# Fitting a nanobody to a nucleotidyl transferase surface

The surface this binder covers includes a helix bearing both acidic and hydrophobic side chains, and a neighbouring strand with exposed backbone. It belongs to a polymerase nucleotidyl transferase domain-containing protein from Bacillota.

Target sequence: MPYLNLSEEKALNEFSSKVKGVLGKNLYELKLFGSKSTGGFHTESDIDVLIIVNKRDEQTLDAISDALLDVELEYNSRISPVVLTIVEFLQNQKHQTLFYHEVERNGVTL

Starting nanobody: QLQLVESGGGLVQAGGSLRLSCTASGSVVKAGWFRQGPGKEREFVASIRWSSGITYYADSVKGRFTISRDNAKNTLYLQMNSLKSEDTAVYYCAAVGREPFPRLQVHWGKGTRVTVSS

This is the structural model for those sequences.
């Protein structure tokens, strides 16, 4: 379970909804994850989101950037998306990266 | 970390013009101008997709303001014409930057004040 305050939960829910709407079938997976070194649940901490897509092109980055600006303007929350393709995420799994293990251990599907 | 430095604000009479600049220290995906008037919430003014140059404007500034960018100088501009008293605000540059890990993050400048006198 994420340890988000009410404003952070609203920001994340709005961001998730916008990203699902604008990416459609390009969106493979959307997960909340967090760094254990930052304490993860204070208002000053970044809200880390993994966005796995089929294609990471300019249109995809622009759509995610629009959603990010809108949500940050409304909620003053620091959502920090990491945008990977399916292939890139599978490489993290193959190599057993610290990032992969963090997502597997603490990730929450949105 | 992406740094954004605004300049060009000041005092101008209604009907006048100003040009704002914002220099970015790193890679930008999308950038824009936002403003906060006295007693108001921060609002969108204009944005530009960095690679293609496609622009977007708030209805309140269409036809009067022009956003542009210079890739070589890594600089965003806002040309403000036909200024009105309601354009009085602190203007902020904002950009979505790219970190070494494929990460998107919004960065804000400190703002530059524009005052439009009648």
């Amino acid at each position: 379970m994420p340890y988000l305050n009410l404003s952070e939960e609203k920001a994340l829910n709005e961001f998730s909804s916008k990203v699902k709407g604008v990416l459609g079938k390009n969106l493979y997976e959307l997960k909340l994850f967090g760094s254990k070194s930052t304490g993860g649940f204070h208002t000053e901490s970044d809200i880390d989101v993994l966005i796995i897509v089929n294609k990471r092109d300019e249109q995809t980055l622009d759509a995610i950037s629009d959603a990010l600006l809108d949500v940050e303007l409304e909620y003053n929350s620091r959502i920090s998306p990491v945008v990977l393709t399916i292939v890139e995420f599978l490489q993290n799994q193959k190599h057993q990266t610290l990032f992969y293990h963090e997502v597997e251990r603490n990730g929450v599907t949105l | 970390q992406l740094q954004l430095v605004e300049s060009g604000g000041g005092l101008v009479q209604a009907g006048g013009s100003l040009r704002l600049s914002c220099t970015a220290s790193g890679s930008v995906v999308k950038a824009g101008w936002f403003r906060q008037g006295p007693g108001k919430e921060r609002e969108f003014v204009a944005s530009i997709r960095w690679s293609s140059g496609i622009t977007y404007y708030a209805d309140s500034v269409k036809g009067r303001f022009t956003i542009s960018r210079d890739n070589a100088k890594n600089t965003l501009y806002l040309q403000m014409n036909s200024l009105k008293s309601e354009d009085t605000a602190v203007y902020y540059c904002a950009a979505v930057g790219r970190e070494p890990f494929p990460r998107l993050q919004v960065h804000w400048g400190k703002g530059t004040r524009v005052t439009v006198s009648s």

Residues are numbered sequentially along each chain, without an antibody scheme. All structures and effects on binding are computed estimates, not measurements. Each round makes one mutation in the incumbent, the best design so far.

## Round 1

Could Leu104 to Val give the binder a tighter hold on the target?

Result: No, a far looser hold is predicted. Leucine nestles against target Ile64, Pro81 and Val83. Valine keeps the backbone hydrogen bond to Pro81 but loses Val83, suggesting it is too short for this hydrophobic site.

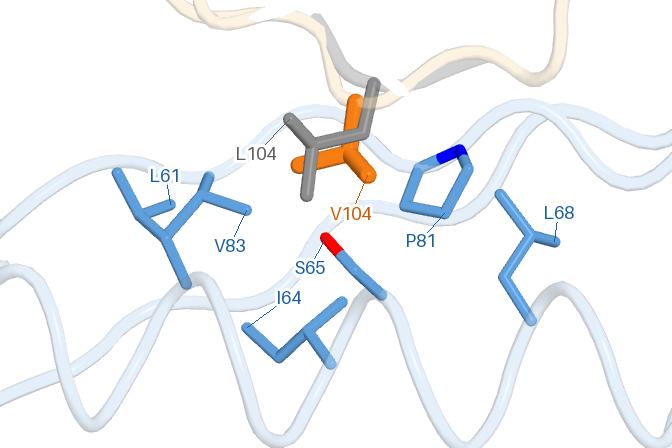
Leu104 to Val, with the old side chain gray, the new one orange, and target residues including Ile64, Pro81 and Val83 blue. Here and below, any dashes link polar atoms that lie close in one sampled model; the text follows the consensus of the predictions, so the two can differ.

## Round 2

After Leu104 to Asp, does the nanobody bind more or less avidly?

Result: Far less avidly, the prediction suggests. The variant cannot be placed reliably, so its contacts are unknown. Burying a carboxylate among leucine's nonpolar partners would probably be costly.

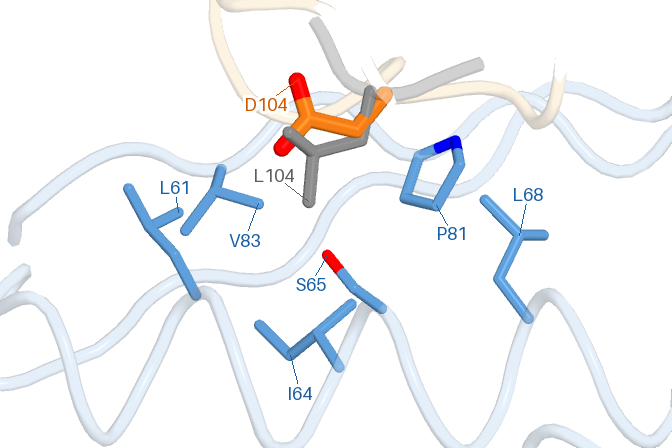
Leu104 to Asp, overlaid on the incumbent's pose, near target Ile64, Pro81 and Val83.

## Round 3

Does Tyr56 to Trp weaken or strengthen binding?

Result: It strengthens predicted binding, and Trp56 joins the incumbent. Both rings only graze target Asp62, so the contacts do not explain the gain.

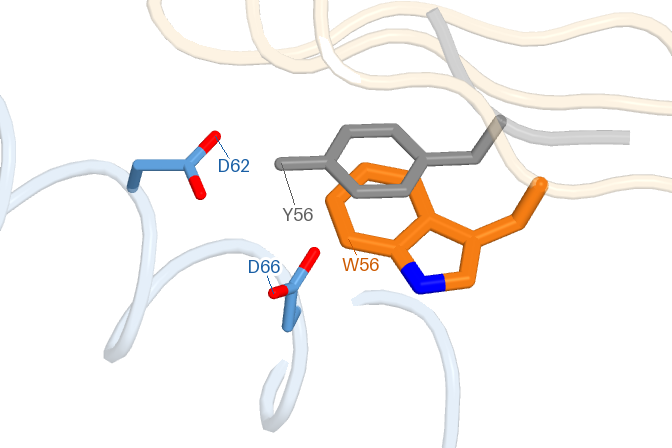
Tyr56 to Trp near target Asp62 and Asp66.

## Round 4

Could Arg49 to Lys tighten the binder's hold?

Result: No, the modelled hold is looser. Lysine still touches target Asp62 but lacks arginine's salt bridge to it. Losing that polar bond with no local replacement may be the cost.

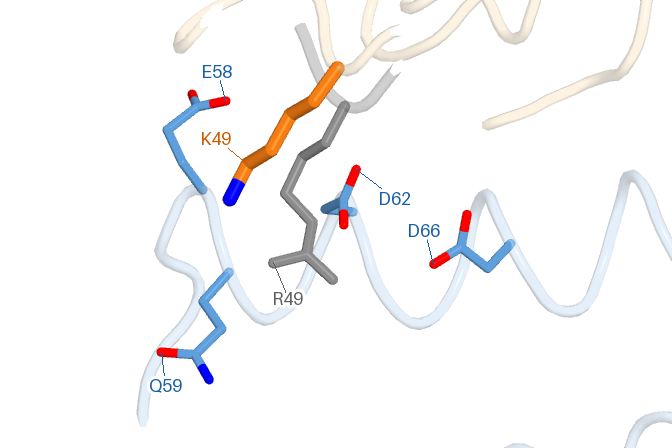
Arg49 to Lys near target Glu58, Asp62 and Asp66.

## Round 5

After Arg103 to Phe, is binding more or less avid?

Result: Much less avid, by prediction. Arginine forms a salt bridge with target Asp48 and hydrogen bonds with the side chain and backbone of target Ser80. Phenylalanine keeps only the packing against target Val82, so the missing polar network is the likely cause.

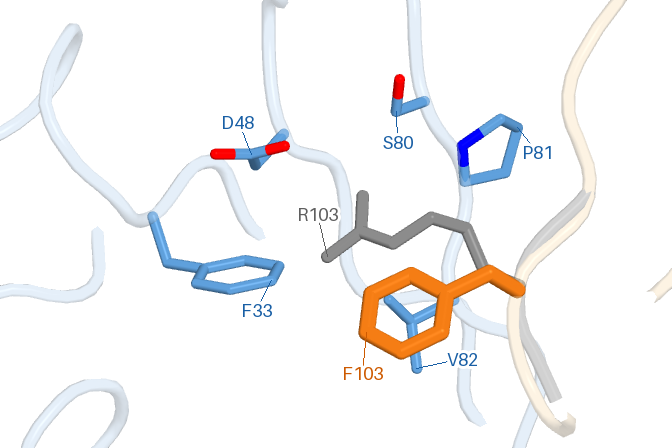
Arg103 to Phe near target Asp48, Ser80 and Val82.

## Round 6

Does Phe101 to Gly weaken or strengthen binding?

Result: It weakens computed binding. The ring rests against target Arg56, whereas glycine finds no lasting partner, and binder Arg98 loses its salt bridge to target Glu58. Lost packing and a floppier loop may both contribute.

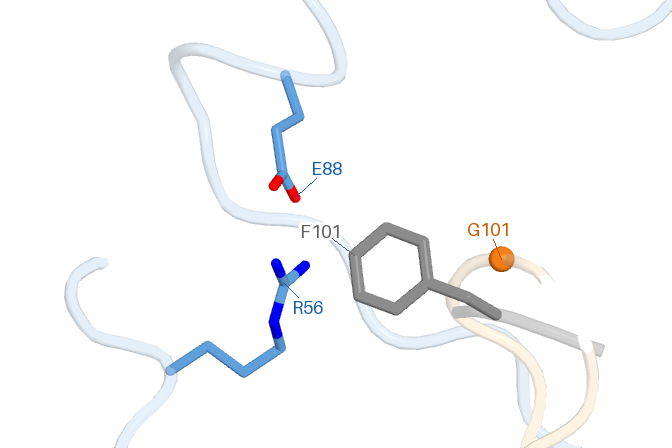
Phe101 to Gly near target Arg56 and Glu88.

## Round 7

Could Leu104 to Lys give a tighter hold?

Result: No, a much looser hold is expected. The incumbent's leucine sits among target Leu61, Ile64, Pro81 and Val83, while the lysine variant has no dependable placement. This site apparently resists either charge.

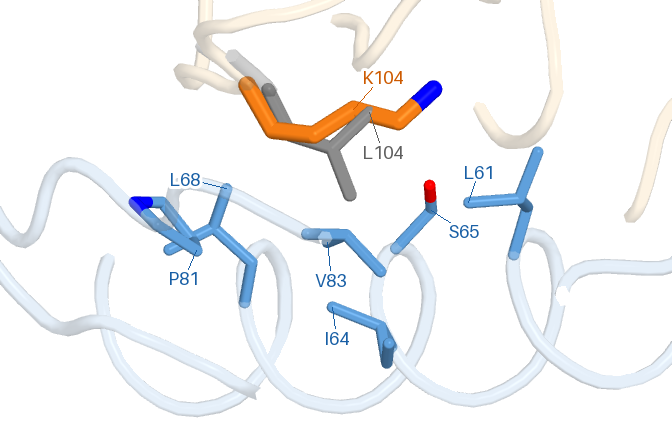
Leu104 to Lys near target Leu61, Ile64, Pro81 and Val83.

## Round 8

After Gln105 to Lys, does the nanobody bind more or less avidly?

Result: Apparently neither; predicted binding is similar, and glutamine stays. It only brushes target Asp46 and Ser80. Lysine gains a salt bridge to Asp46 but approaches target Arg78, so attraction and repulsion may cancel.

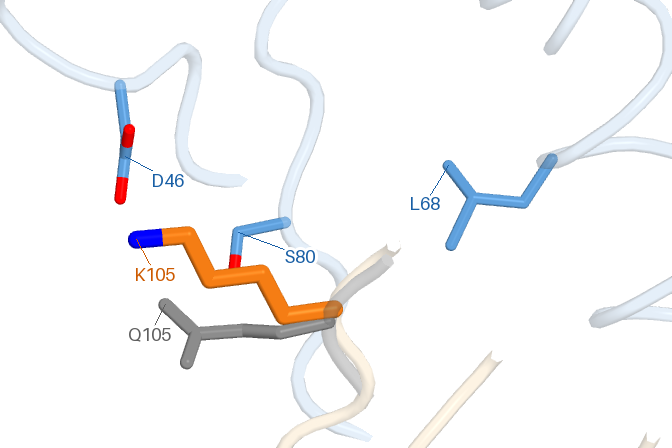
Gln105 to Lys near target Asp46 and Ser80.

## Round 9

Does Val96 to Gly weaken or strengthen binding?

Result: It greatly weakens modelled binding. Valine presses against target Ser65 and Leu69, while glycine scarcely reaches Leu69. Binder Val29 and Lys30 also lose helix contacts, although Lys30 gains a salt bridge to target Asp70. Valine probably helps seat the helix.

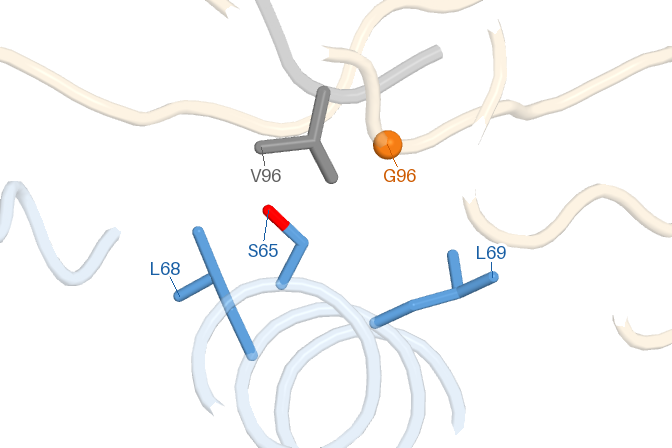
Val96 to Gly near target Ser65, Leu68 and Leu69.

## Round 10

Could Arg49 to Tyr give the binder a tighter hold?

Result: Yes, a tighter hold is predicted, and Tyr49 joins Trp56 in the incumbent. Tyrosine gives up the salt bridge to target Asp62 but lies against both Asp62 and Asp66, hydrogen bonding to the latter. This broader fit seems to outweigh the loss, even though binder Lys30 also loses its bridge to Asp62 and binder Phe101 leaves target Arg56.

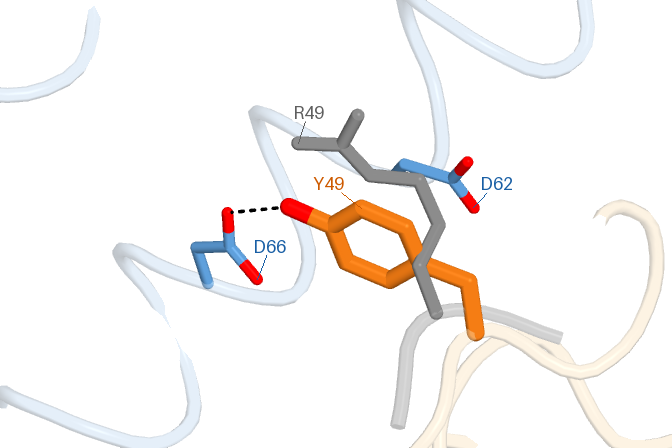
Arg49 to Tyr near target Asp62 and Asp66.

## Round 11

After Phe101 to Tyr, is binding more or less avid?

Result: Far less avid, as modelled. Phenylalanine now lies against target Val82 and Phe99, whereas tyrosine sits against target Arg56. Binder Leu104 also loses a backbone hydrogen bond to target Ser80. The added hydroxyl may suit the nonpolar patch poorly in this loop's present shape.

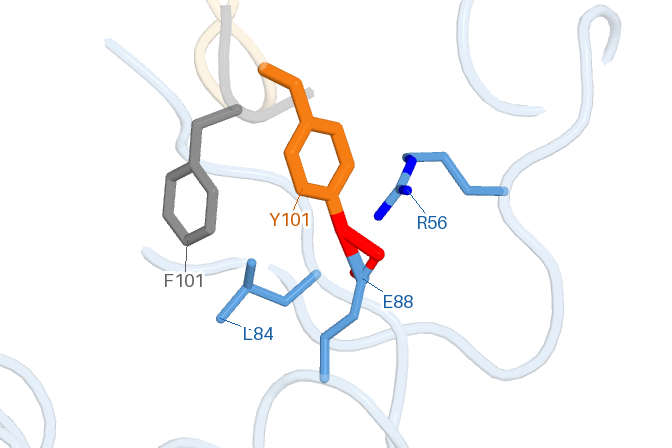
Phe101 to Tyr, with the old binder overlaid on the new pose, near target Arg56, Leu84 and Glu88.

## Round 12

Does Pro102 to Gly weaken or strengthen binding?

Result: It strengthens predicted binding, and Gly102 is carried forward. The backbone hydrogen bond to target Val83 survives, but packing against target Leu84 goes, and binder Arg98 trades its bridge to target Glu58 for a place near the like-charged target Arg56. These changes do not explain the gain; release from proline's rigid geometry might.

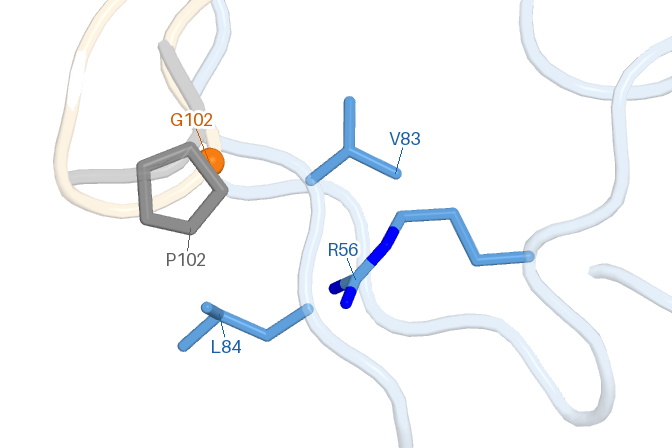
Pro102 to Gly near target Arg56, Val83 and Leu84.

## Round 13

With Gly102 in the binder, could Phe101 to Tyr tighten the hold?

Result: No, the computed hold stays similar, and phenylalanine remains. Tyrosine exchanges packing against target Val82 and Phe99 for glancing contact with Val82 and Leu84. Perhaps the more flexible loop accommodates a mutation that is costly beside proline.

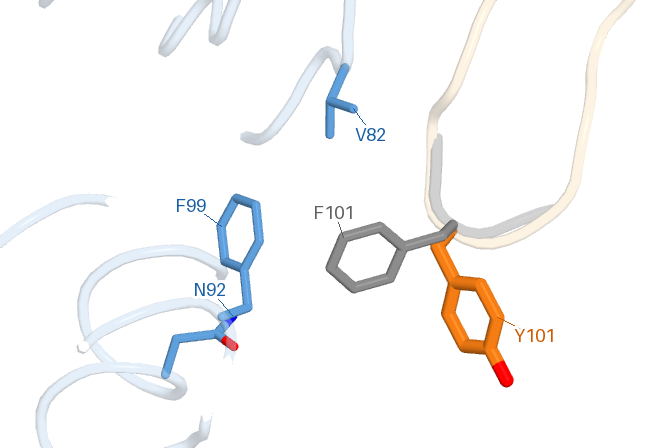
Phe101 to Tyr near target Val82, Asn92 and Phe99.

## Round 14

After Gly102 to Leu, does the nanobody bind more or less avidly?

Result: Apparently neither; modelled binding looks unchanged, so glycine stays. Leucine keeps the backbone bond to target Val83 and adds packing against target Arg56 and Leu84. That such different residues fare alike suggests the earlier gain comes from removing proline.

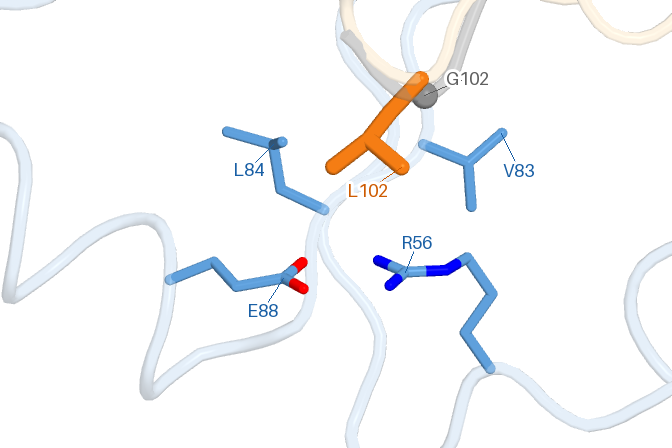
Gly102 to Leu near target Arg56, Val83 and Leu84.

## Round 15

Does Ser51 to Tyr weaken or strengthen binding?

Result: Neither; predicted binding is steady, and serine is kept. Both residues lean on target Glu58, and the larger ring finds no additional partner.

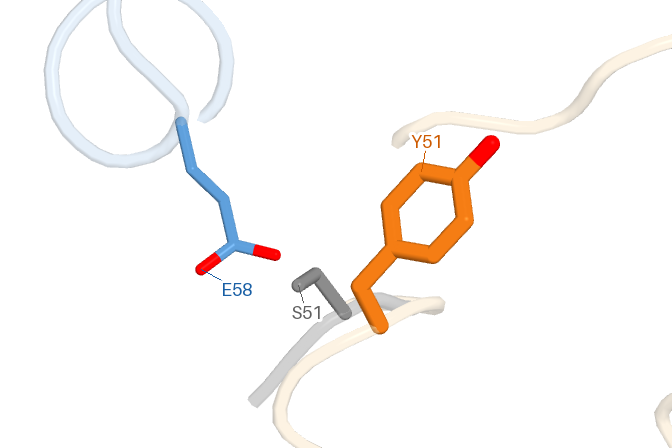
Ser51 to Tyr near target Glu58.

## Round 16

Could Val29 to Asp give a tighter hold?

Result: No, the expected hold is far looser. Valine covers target Leu61, whereas aspartate loses that contact and brings negative charge close to target Glu58. Lost packing and repulsion probably act together.

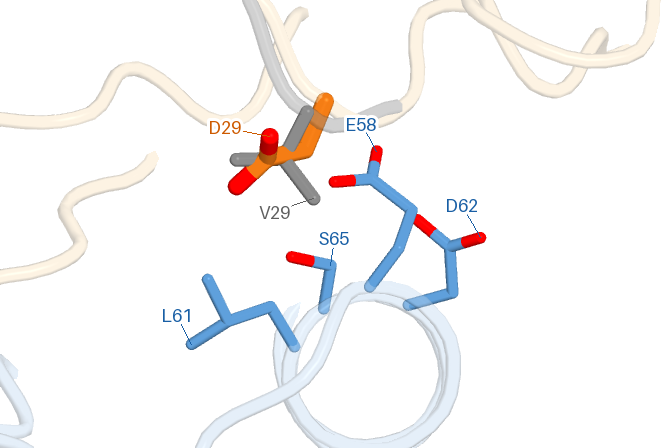
Val29 to Asp near target Glu58, Leu61 and Asp62.

## Round 17

After Lys30 to Asn, is binding more or less avid?

Result: Apparently neither; computed binding is about the same, and lysine stays. Both residues touch target Ser65 and Leu69. Asparagine replaces the salt bridge to target Asp66 with hydrogen bonds to Ser65 and Asp66, seemingly an even trade.

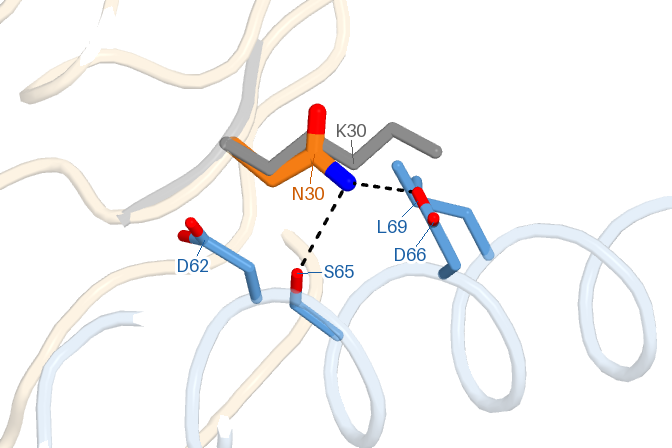
Lys30 to Asn near target Ser65, Asp66 and Leu69.

## What this target wants

The best design combines Arg49 to Tyr, Tyr56 to Trp and Pro102 to Gly. It is predicted to bind far better than the starting nanobody, with a confidently modelled interface.

Final sequence: QLQLVESGGGLVQAGGSLRLSCTASGSVVKAGWFRQGPGKEREFVASIYWSSGITWYADSVKGRFTISRDNAKNTLYLQMNSLKSEDTAVYYCAAVGREPFGRLQVHWGKGTRVTVSS

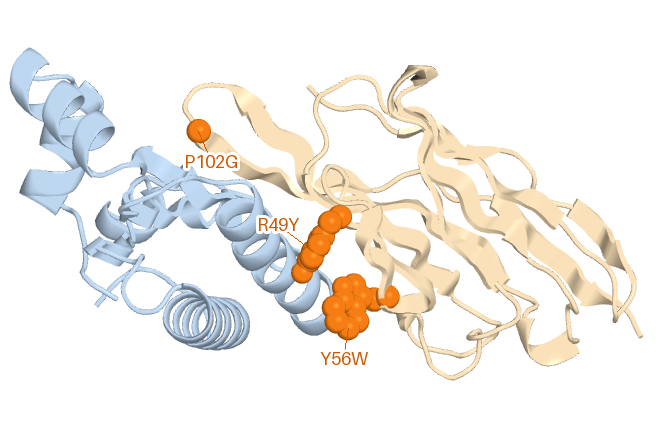
The final complex, with the target pale blue, the binder pale orange and side chains that differ from the start as orange spheres.

Along the target's strand, the predictions favor backbone pairing through binder positions 102 and 104, with leucine at 104 filling the hydrophobic site and arginine at 103 engaging target Asp48 and Ser80. Phenylalanine is the safest choice tried at 101, and glycine or leucine is preferable to proline at 102.

Along the helix, they favor nonpolar side chains at binder positions 29 and 96, and hydrogen bond donors facing target Asp66: tyrosine at 49, and lysine or asparagine at 30. Tryptophan is favored at binder position 56 for unclear reasons, while 51 and 105 tolerate the mutations tried.

The predictions argue against charge or a shorter side chain at binder position 104, an acid at 29, glycine at 96 or 101, lysine at 49, and giving up the polar contacts of 103.